Engineer: A tryptophan flanked by a threonine and a proline stands out in one loop of this site. The target is a DinB superfamily protein from Actinomycetes, and the binder is a nanobody.

Target sequence: MLPAMSEASPQPSPSADSTEAQSLLSVLERNRRTFAWKTSGLDEQGLRATTAASAMTLGGLVKHVALVEADWLAVKLAGQEYGAPWDTVDFDADPDWEWRTGALDSPEDVYALWRAAVERSRELVAAVIRERGLDGPASFTWPDGRTPTVRAMLLDMVEEYARHTGHADILREAVDGRVGEGAPPDFTI

Starting nanobody: AVQLQASGGGFVQPGGSLRLSCAASGFTVSQYNMGWFRQAPGKEREFVSAISRIRGTRYYADSVKGRFTISRDNSKNTVYLQMNSLRAEDTATYYCAASKTYGIFTPEDVKYWGQGTQVTVSS

Predicted structure:
């Protein structure tokens, strides 16, 4: 995917951080792009590789972040249903389902799942921001009665990606020596 | 047809214990957010506890934390609420609830309700 969004960067002042919403979405998309660069283009062996310190794999990371995209943004923020494949999973029987199967599924299926989750989230987040604003409420409310803002949900997603991209940095370097903090300009998801 | 059958209510003295059961038919409890709400006379129905479909995370209202434990037995398609150290303010009709979407923390989240079971805590 090219970096252009469906609502391509507006023509207002581009002084790098023109609106808070534009800044948050820009950072989130940069994180998605970097994460994709660190995890993409691998065969089964690359997606299954681990370090001595952890059972974490790049395939598990991709599927985990896809699950978080669906759970945090599509469902909790935007009020949608989970949909397949999430609907069919028995997490009581397999609490680490996405981590386990992400290390077993074909690379094509793992990457496709993540891309679909991101595409869905982009559309829903854009609509939520347009309709509710950053100070507006998420669709869900915590047991203590607290409803997080759209802003808080997006910041949590940025944190999710940043943390897991750091994990991906280490795993990727061990697989094929890829290093660096940003995807090349010509990289597409 | 979807049904939630709550049972296990009764009369108990303060400090006592009860275990509520919610047997489901027409769907699999592991595929839903499952929870318990309660309603005292003249009050609104309030959240008590939930177990999420994603990762089975357990949630509790502040008023019951440390005293109540929710669990799910998928082989019996049943959700339980173990209620210990019961207090007079726990007196209410307890309702089992299910939701397939974003949560199960407010009545508006709930897709299916059980009929309720009465819990009375009195000296």
């Amino acid at each position: 995917m090219l970096p252009a969004m469906s609502e391509a960067s507006p023509q207002p002042s581009p002084s790098a951080d023109s609106t808070e919403a534009q800044s948050l979405l820009s950072v989130l998309e940069r994180n998605r792009r970097t994460f994709a660069w660190k995890t993409s283009g691998l065969d089964e062996q690359g997606l299954r590789a681990t370090t001595a310190a952890s059972a974490m794999t790049l395939g598990g990371l991709v599927k985990h972040v896809a699950l978080v995209e669906a759970d945090w943004l599509a469902v909790k923020l935007a009020g949608q249903e989970y949909g397949a494949p999430w609907d069919t999973v028995d997490f009581d029987a397999d609490p680490d389902w996405e981590w386990r199967t992400g290390a077993l599924d074909s690379p094509e299926d793992v990457y496709a799942l993540w891309r679909a989750a991101v595409e869905r989230s982009r559309e829903l987040v854009a609509a939520v921001i347009r309709e509710r604003g950053l100070d507006g409420p998420a669709s869900f409310t915590w047991p203590d009665g607290r409803t997080p803002t759209v802003r808080a949900m997006l910041l949590d997603m940025v944190e999710e990606y940043a943390r897991h991209t750091g994990h991906a940095d280490i795993l990727r370097e061990a697989v094929d020596g890829r290093v660096g903090e940003g995807a090349p300009p010509d990289f597409t998801i | 047809a979807v049904q939630l059958q709550a049972s296990g209510g009764g009369f108990v003295q303060p400090g006592g214990s009860l275990r509520l059961s919610c047997a489901a038919s027409g769907f699999t409890v592991s595929q839903y957010n499952m929870g318990w709400f309660r309603q005292a006379p003249g009050k609104e129905r309030e959240f008590v506890s939930a177990i999420s479909r994603i990762r089975g995370t357990r949630y509790y209202a502040d008023s019951v934390k440390g005293r109540f434990t929710i669990s799910r037995d998928n082989s019996k398609n049943t959700v339980y609420l173990q209620m210990n150290s019961l207090r007079a303010e726990d007196t209410a009709t307890y309702y089992c609830a299910a939701s397939k979407t974003y949560g199960i923390f407010t009545p508006e989240d709930v897709k299916y309700w059980g009929q309720g079971t009465q819990v009375t805590v009195s000296s």

Analyst: That is target W142, numbering each chain sequentially rather than by an antibody scheme. Binder Y59 and F105 rest against it and P143, while CDR2 meets the target's hydrophobic L67, Y82 and F91 and acidic D87, D96 and E98. All structures and outcomes here are computed predictions, not measurements.

Engineer: How does the CDR1 mutant Q31->N bind compared with our starting baseline?

Analyst: It is predicted to bind far more weakly. Q31 hydrogen-bonds to the backbone of target V89, and the mutant cannot be placed reliably. Asparagine keeps the amide but is one carbon shorter, so reach may be the problem.

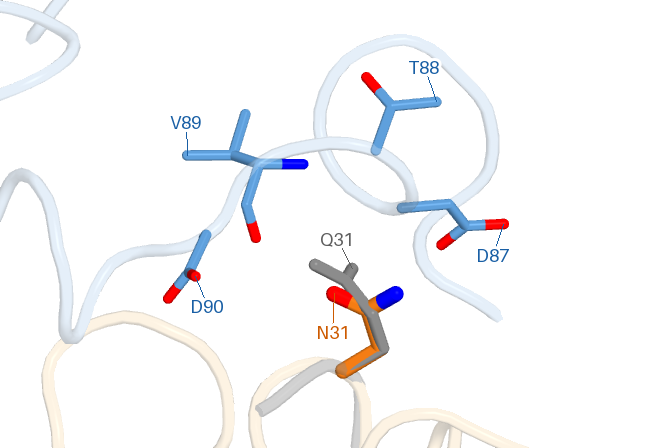
Q31->N laid onto the earlier pose near target D87, T88, V89 and D90, with the old side chain gray, the new one orange and target residues blue. Only one of the repeated predictions is pictured each time, with dashes for its possible hydrogen bonds; the text follows the consensus of the predictions, so the two can differ.

Engineer: Would R55->G + K100->R + F105->Y be a step backward?

Analyst: Yes, predicted binding worsens sharply, and no dependable pose emerges. In CDR2, R55 forms salt bridges with target D96 and E98 and bonds to the P95 backbone, which glycine has no side chain to reproduce. In CDR3, F105 lies against target T141, W142 and P143, while K100 has no steady partner. The blame cannot be assigned to any one substitution.

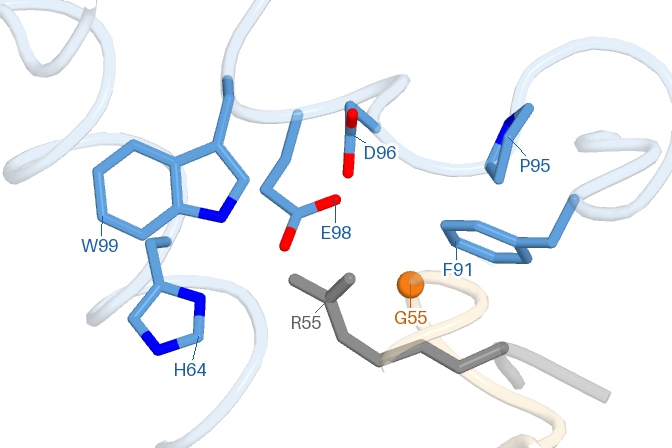
R55->G near target F91, P95, D96 and E98.

Engineer: Does D109->R in CDR3 raise, lower or preserve binding?

Analyst: It lowers predicted binding. D109 makes no consistent target contact, and the mutant's placement is uncertain, so the contacts do not explain the loss.

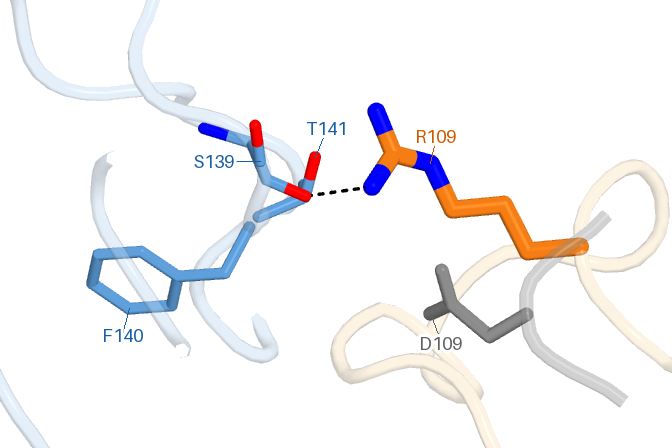
D109->R near target S139, F140 and T141.

Engineer: Does T106->Q in CDR3 weaken the interaction?

Analyst: No, the modelled interaction tightens, and this becomes the baseline. T106 only grazes target T141, whereas Q106 settles against it and hydrogen-bonds to the W142 backbone. The longer side chain probably brings a polar group within reach of the loop, outweighing binder Y59's lost contact with target P143.

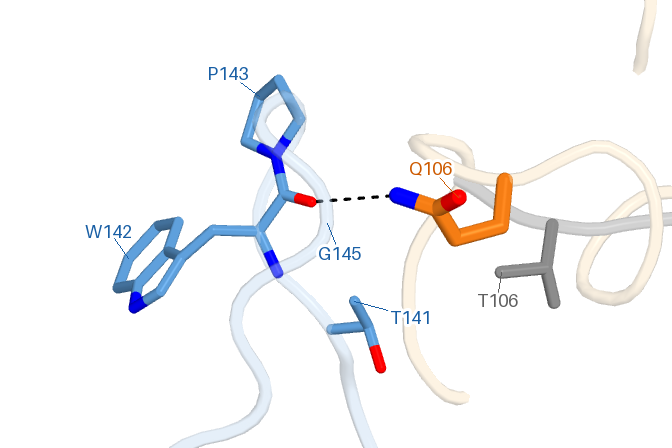
T106->Q near target T141, W142 and P143.

Engineer: Could D109->R give this new baseline a tighter hold?

Analyst: No, the predicted hold stays similar, so it is not kept. R109 bonds to the backbone of target S139, binder Q106 bonds to that of T141, and binder Y102 meets target K76. However, Y102 leaves target G79 and S139, and binder F105 leaves T141. The gains and losses may cancel.

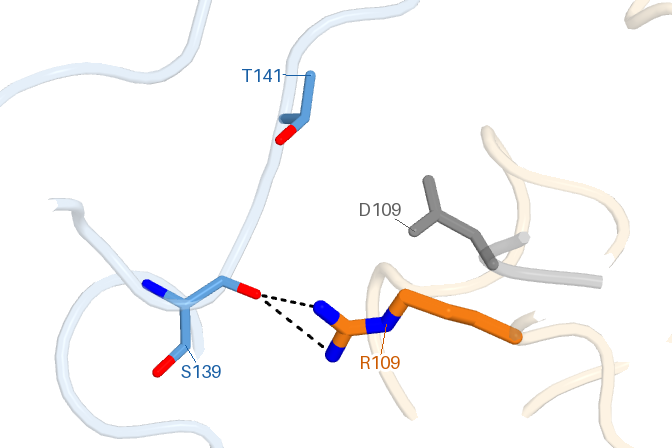
D109->R near target S139 and T141.

Engineer: How does R53->K in CDR2 compare with the baseline?

Analyst: It is expected to bind more tightly and is carried forward. In the current baseline, R53 simply leans on target D87. K53 keeps that contact, reaches Y82 and hydrogen-bonds to the W86 and V89 backbones, while binder Y59 regains target P143. Lysine's compact charged tip may fit among backbone carbonyls better than arginine's broad, flat one.

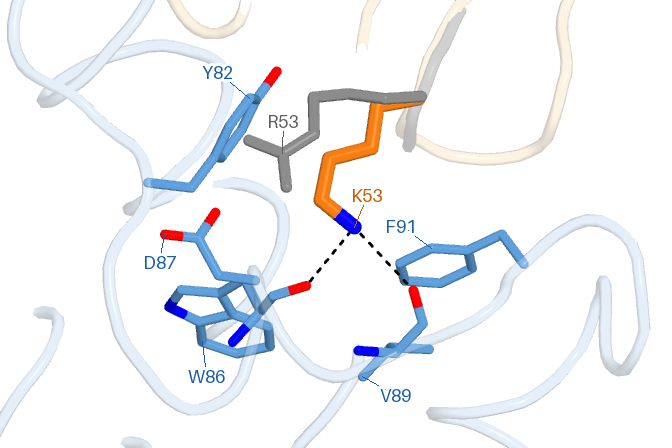
R53->K near target Y82, W86, D87 and V89.

Engineer: Would R55->W set the binder back?

Analyst: Yes, computed binding worsens greatly, so R55 stays. It bonds to the target's P95 backbone and pairs with E98, and tryptophan cannot form that salt bridge. With no trustworthy pose for the mutant, I can only infer that the ring finds no compensating fit in this baseline.

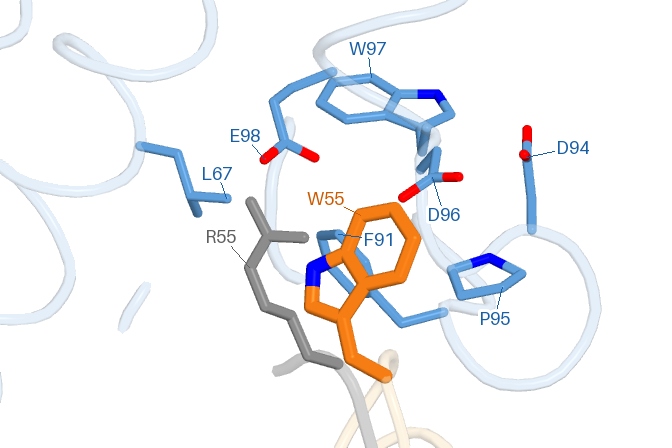
R55->W laid onto the earlier pose near target L67, F91, P95, D96 and E98.

Engineer: With K53 and Q106 in place, does D109->R raise, lower or preserve binding?

Analyst: It raises predicted binding and joins the baseline. Where D109 has no stable partner, R109 hydrogen-bonds to target T141 and the S139 backbone, and binder Q106 adds a bond to the T141 backbone. Binder K100 takes over from T101 against target E81, and binder Y102 trades target V75 and G79 for K76. The substitution's value apparently depends on the rest of the binder, perhaps through how CDR3 settles.

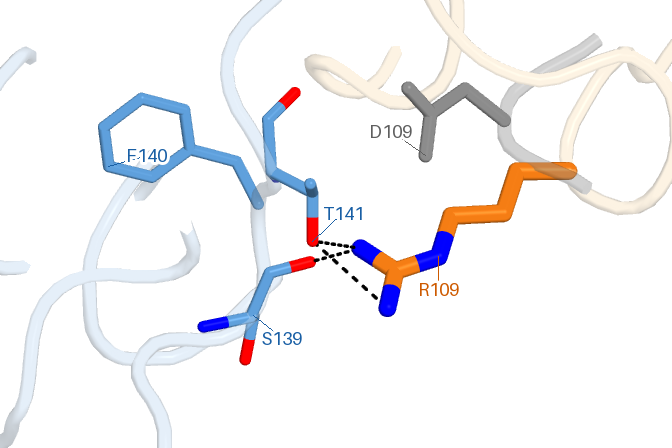
D109->R beside target S139, F140 and T141.

Engineer: Does S52->I + R55->W + G103->N weaken the interaction?

Analyst: No, the predicted interaction tightens, and all three are kept. W55 gives up arginine's salt bridges and P95 bond, but lies against target L67, V68, F91 and E98 and hydrogen-bonds to E98. An indole plausibly suits this spot, offering a broad nonpolar face and an NH for the acid.

I52 in CDR2, like serine before it, has no lasting target contact. N103 in CDR3 now brushes target S139 and F140, and binder Q31 gains target T88. Since R55->W alone fares badly in an earlier baseline, these companions or R109 may help accommodate it, but no mutant isolates the cause.

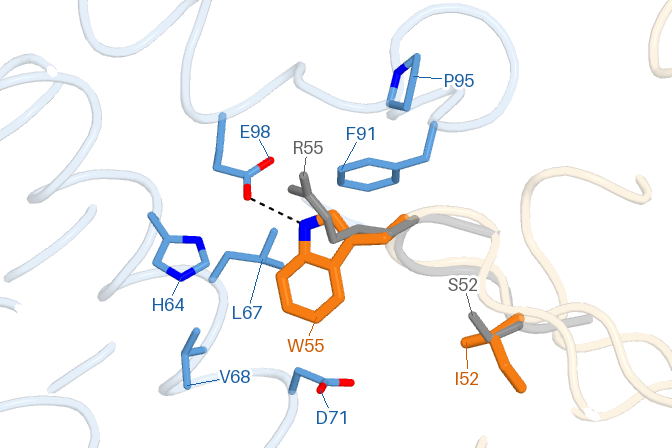
R55->W and S52->I with target L67, V68, F91 and E98.

Engineer: Could S30->H in CDR1 tighten the hold?

Analyst: No, the modelled hold is about the same, and S30 stays. Serine skims target V89 and D90, while histidine sits more fully against D90. That gain may be offset as binder Q31 leaves target T88 and binder K100 loses a salt bridge with target E81.

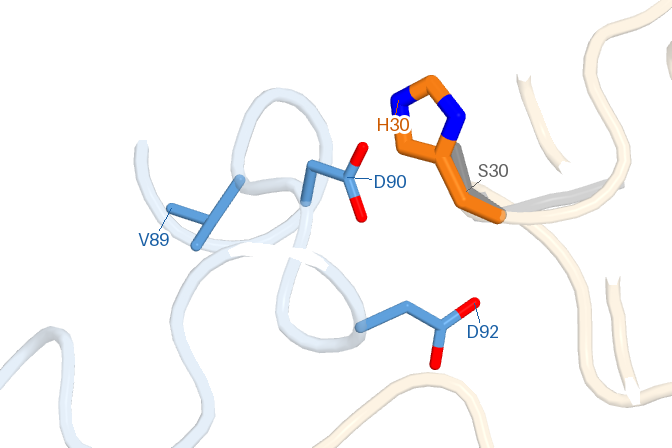
S30->H near target V89, D90 and D92.

Engineer: How does the K53->S mutant bind relative to the baseline?

Analyst: Far more weakly, by prediction, and its position on the target is unresolved. Serine is uncharged and probably too short to reproduce lysine's bonds to the target's W86 and V89 backbones or its contact with D87. Taken with arginine's result, this suggests that both reach and tip shape matter.

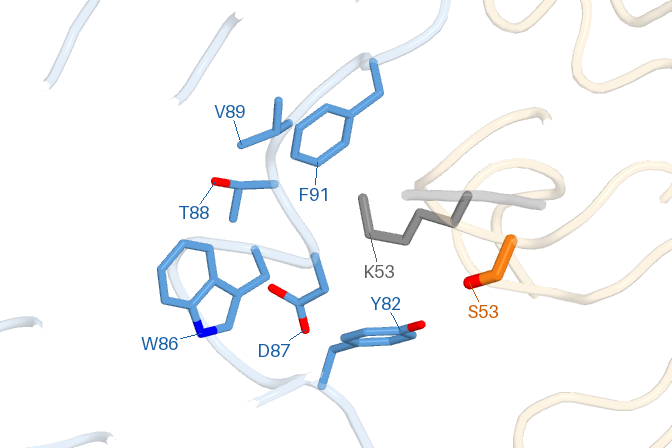
K53->S near target W86, D87 and V89.

Engineer: Would I54->F + K100->A + Q106->L be a step backward?

Analyst: Yes, a large one in predicted binding, with no reliable pose. Phenylalanine might crowd the place where I54, in CDR2, meets target L67, Y82 and F91. Alanine cannot keep K100's salt bridge with target E81, and leucine lacks Q106's amide for bonding to the target's T141 and W142 backbones. Any of these could contribute.

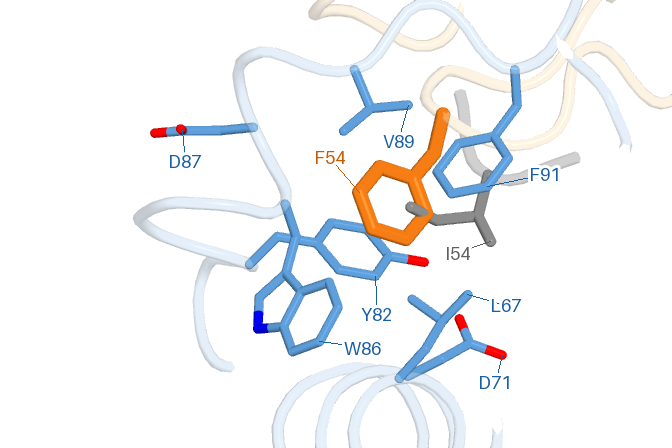
I54->F near target L67, Y82 and F91.

Engineer: Does R109->Q raise, lower or preserve binding?

Analyst: It roughly preserves computed binding, and the baseline keeps R109. Glutamine makes only glancing contact with target T141. Arginine's bond to the S139 backbone disappears, as does binder Q106's bond to the T141 backbone. Neither those bonds nor the positive charge seems essential here.

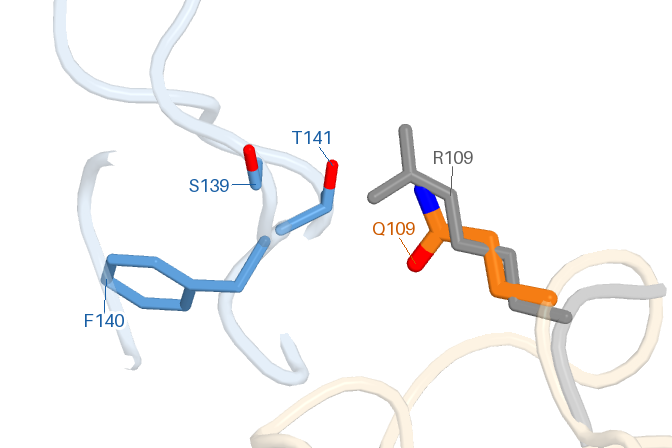
R109->Q near target S139, F140 and T141.

Engineer: Does I54->V weaken the interaction?

Analyst: No, the predicted interaction is essentially unaffected, and I54 stays. Valine touches the same target residues, L67, Y82 and F91. Binder W55 gains target D71, while binder Q31 loses target T88. A slightly smaller branched side chain appears sufficient for this hydrophobic patch.

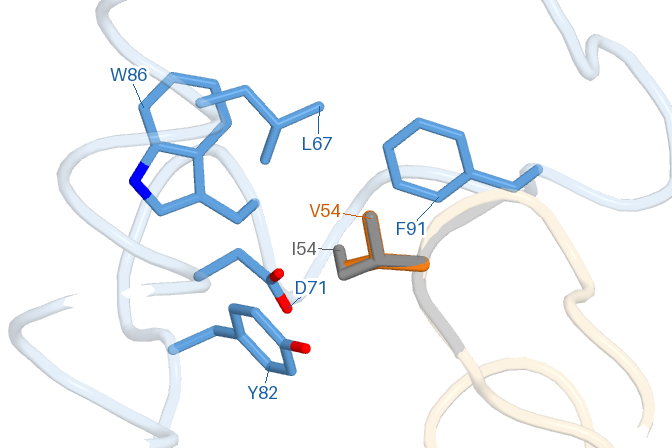
I54->V near target L67, D71, Y82 and F91.

Engineer: Could Y102->S in CDR3 give a tighter hold?

Analyst: No, a looser hold is predicted. Y102 lies against target K76 and F140, whereas serine keeps only F140. Binder Q106 also loses its bonds to the target's T141 and W142 backbones, so the ring may both cover surface and help position CDR3.

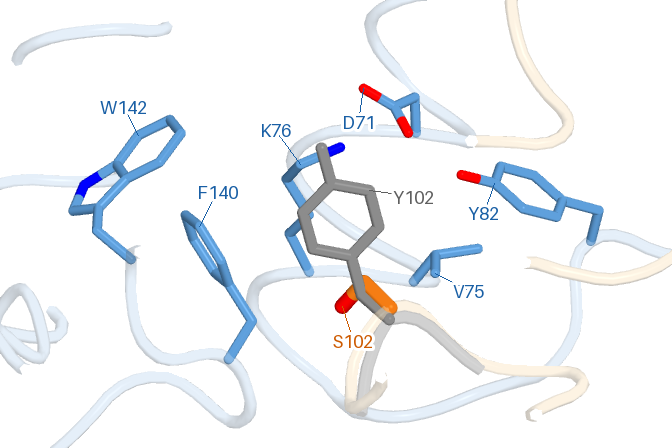
Y102->S near target K76, F140 and W142.

Engineer: Which design comes out best overall?

Analyst: The one carrying S52->I + R53->K + R55->W + G103->N + T106->Q + D109->R. It is predicted to bind far better than the start, and its interface is modelled with confidence.

Final nanobody: AVQLQASGGGFVQPGGSLRLSCAASGFTVSQYNMGWFRQAPGKEREFVSAIIKIWGTRYYADSVKGRFTISRDNSKNTVYLQMNSLRAEDTATYYCAASKTYNIFQPERVKYWGQGTQVTVSS

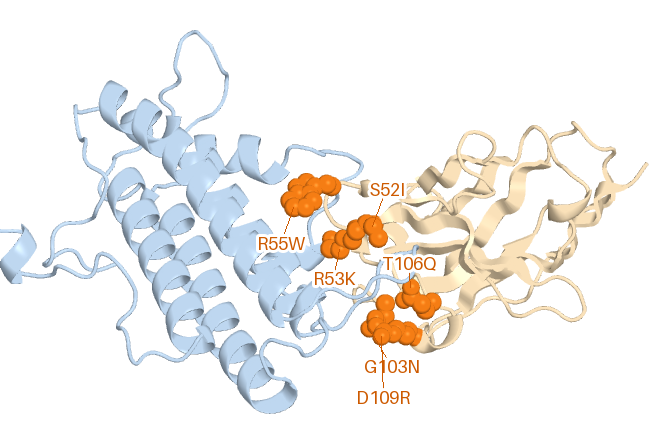
The whole final complex, with the target pale blue, the binder pale orange and side chains that differ from the start as orange spheres.

Engineer: What does this target want from a binder?

Analyst: In CDR2, the predictions favor lysine at 53 for the target's W86 and V89 backbones, and isoleucine or valine at 54 for L67, Y82 and F91. Tryptophan at 55 suits the patch beside target E98, though it succeeds only in designs that also carry I52, N103 and R109.

In CDR3, they favor tyrosine at 102 against target K76 and F140, and glutamine at 106 for the backbone around W142. Position 109 accepts arginine or glutamine in the final setting. Binder F47, Y59 and F105 supply aromatic contacts around target W142 and P143, while binder K100 and R72 pair with target E81 and D92, although none of these is tested alone.

They argue against shortening Q31, putting serine at 53 or 102, and either combination that strips away the polar contacts of 55 or of 100 and 106 while changing other positions. Extra contacts do not always improve predicted binding, so judge each substitution in the sequence that will carry it.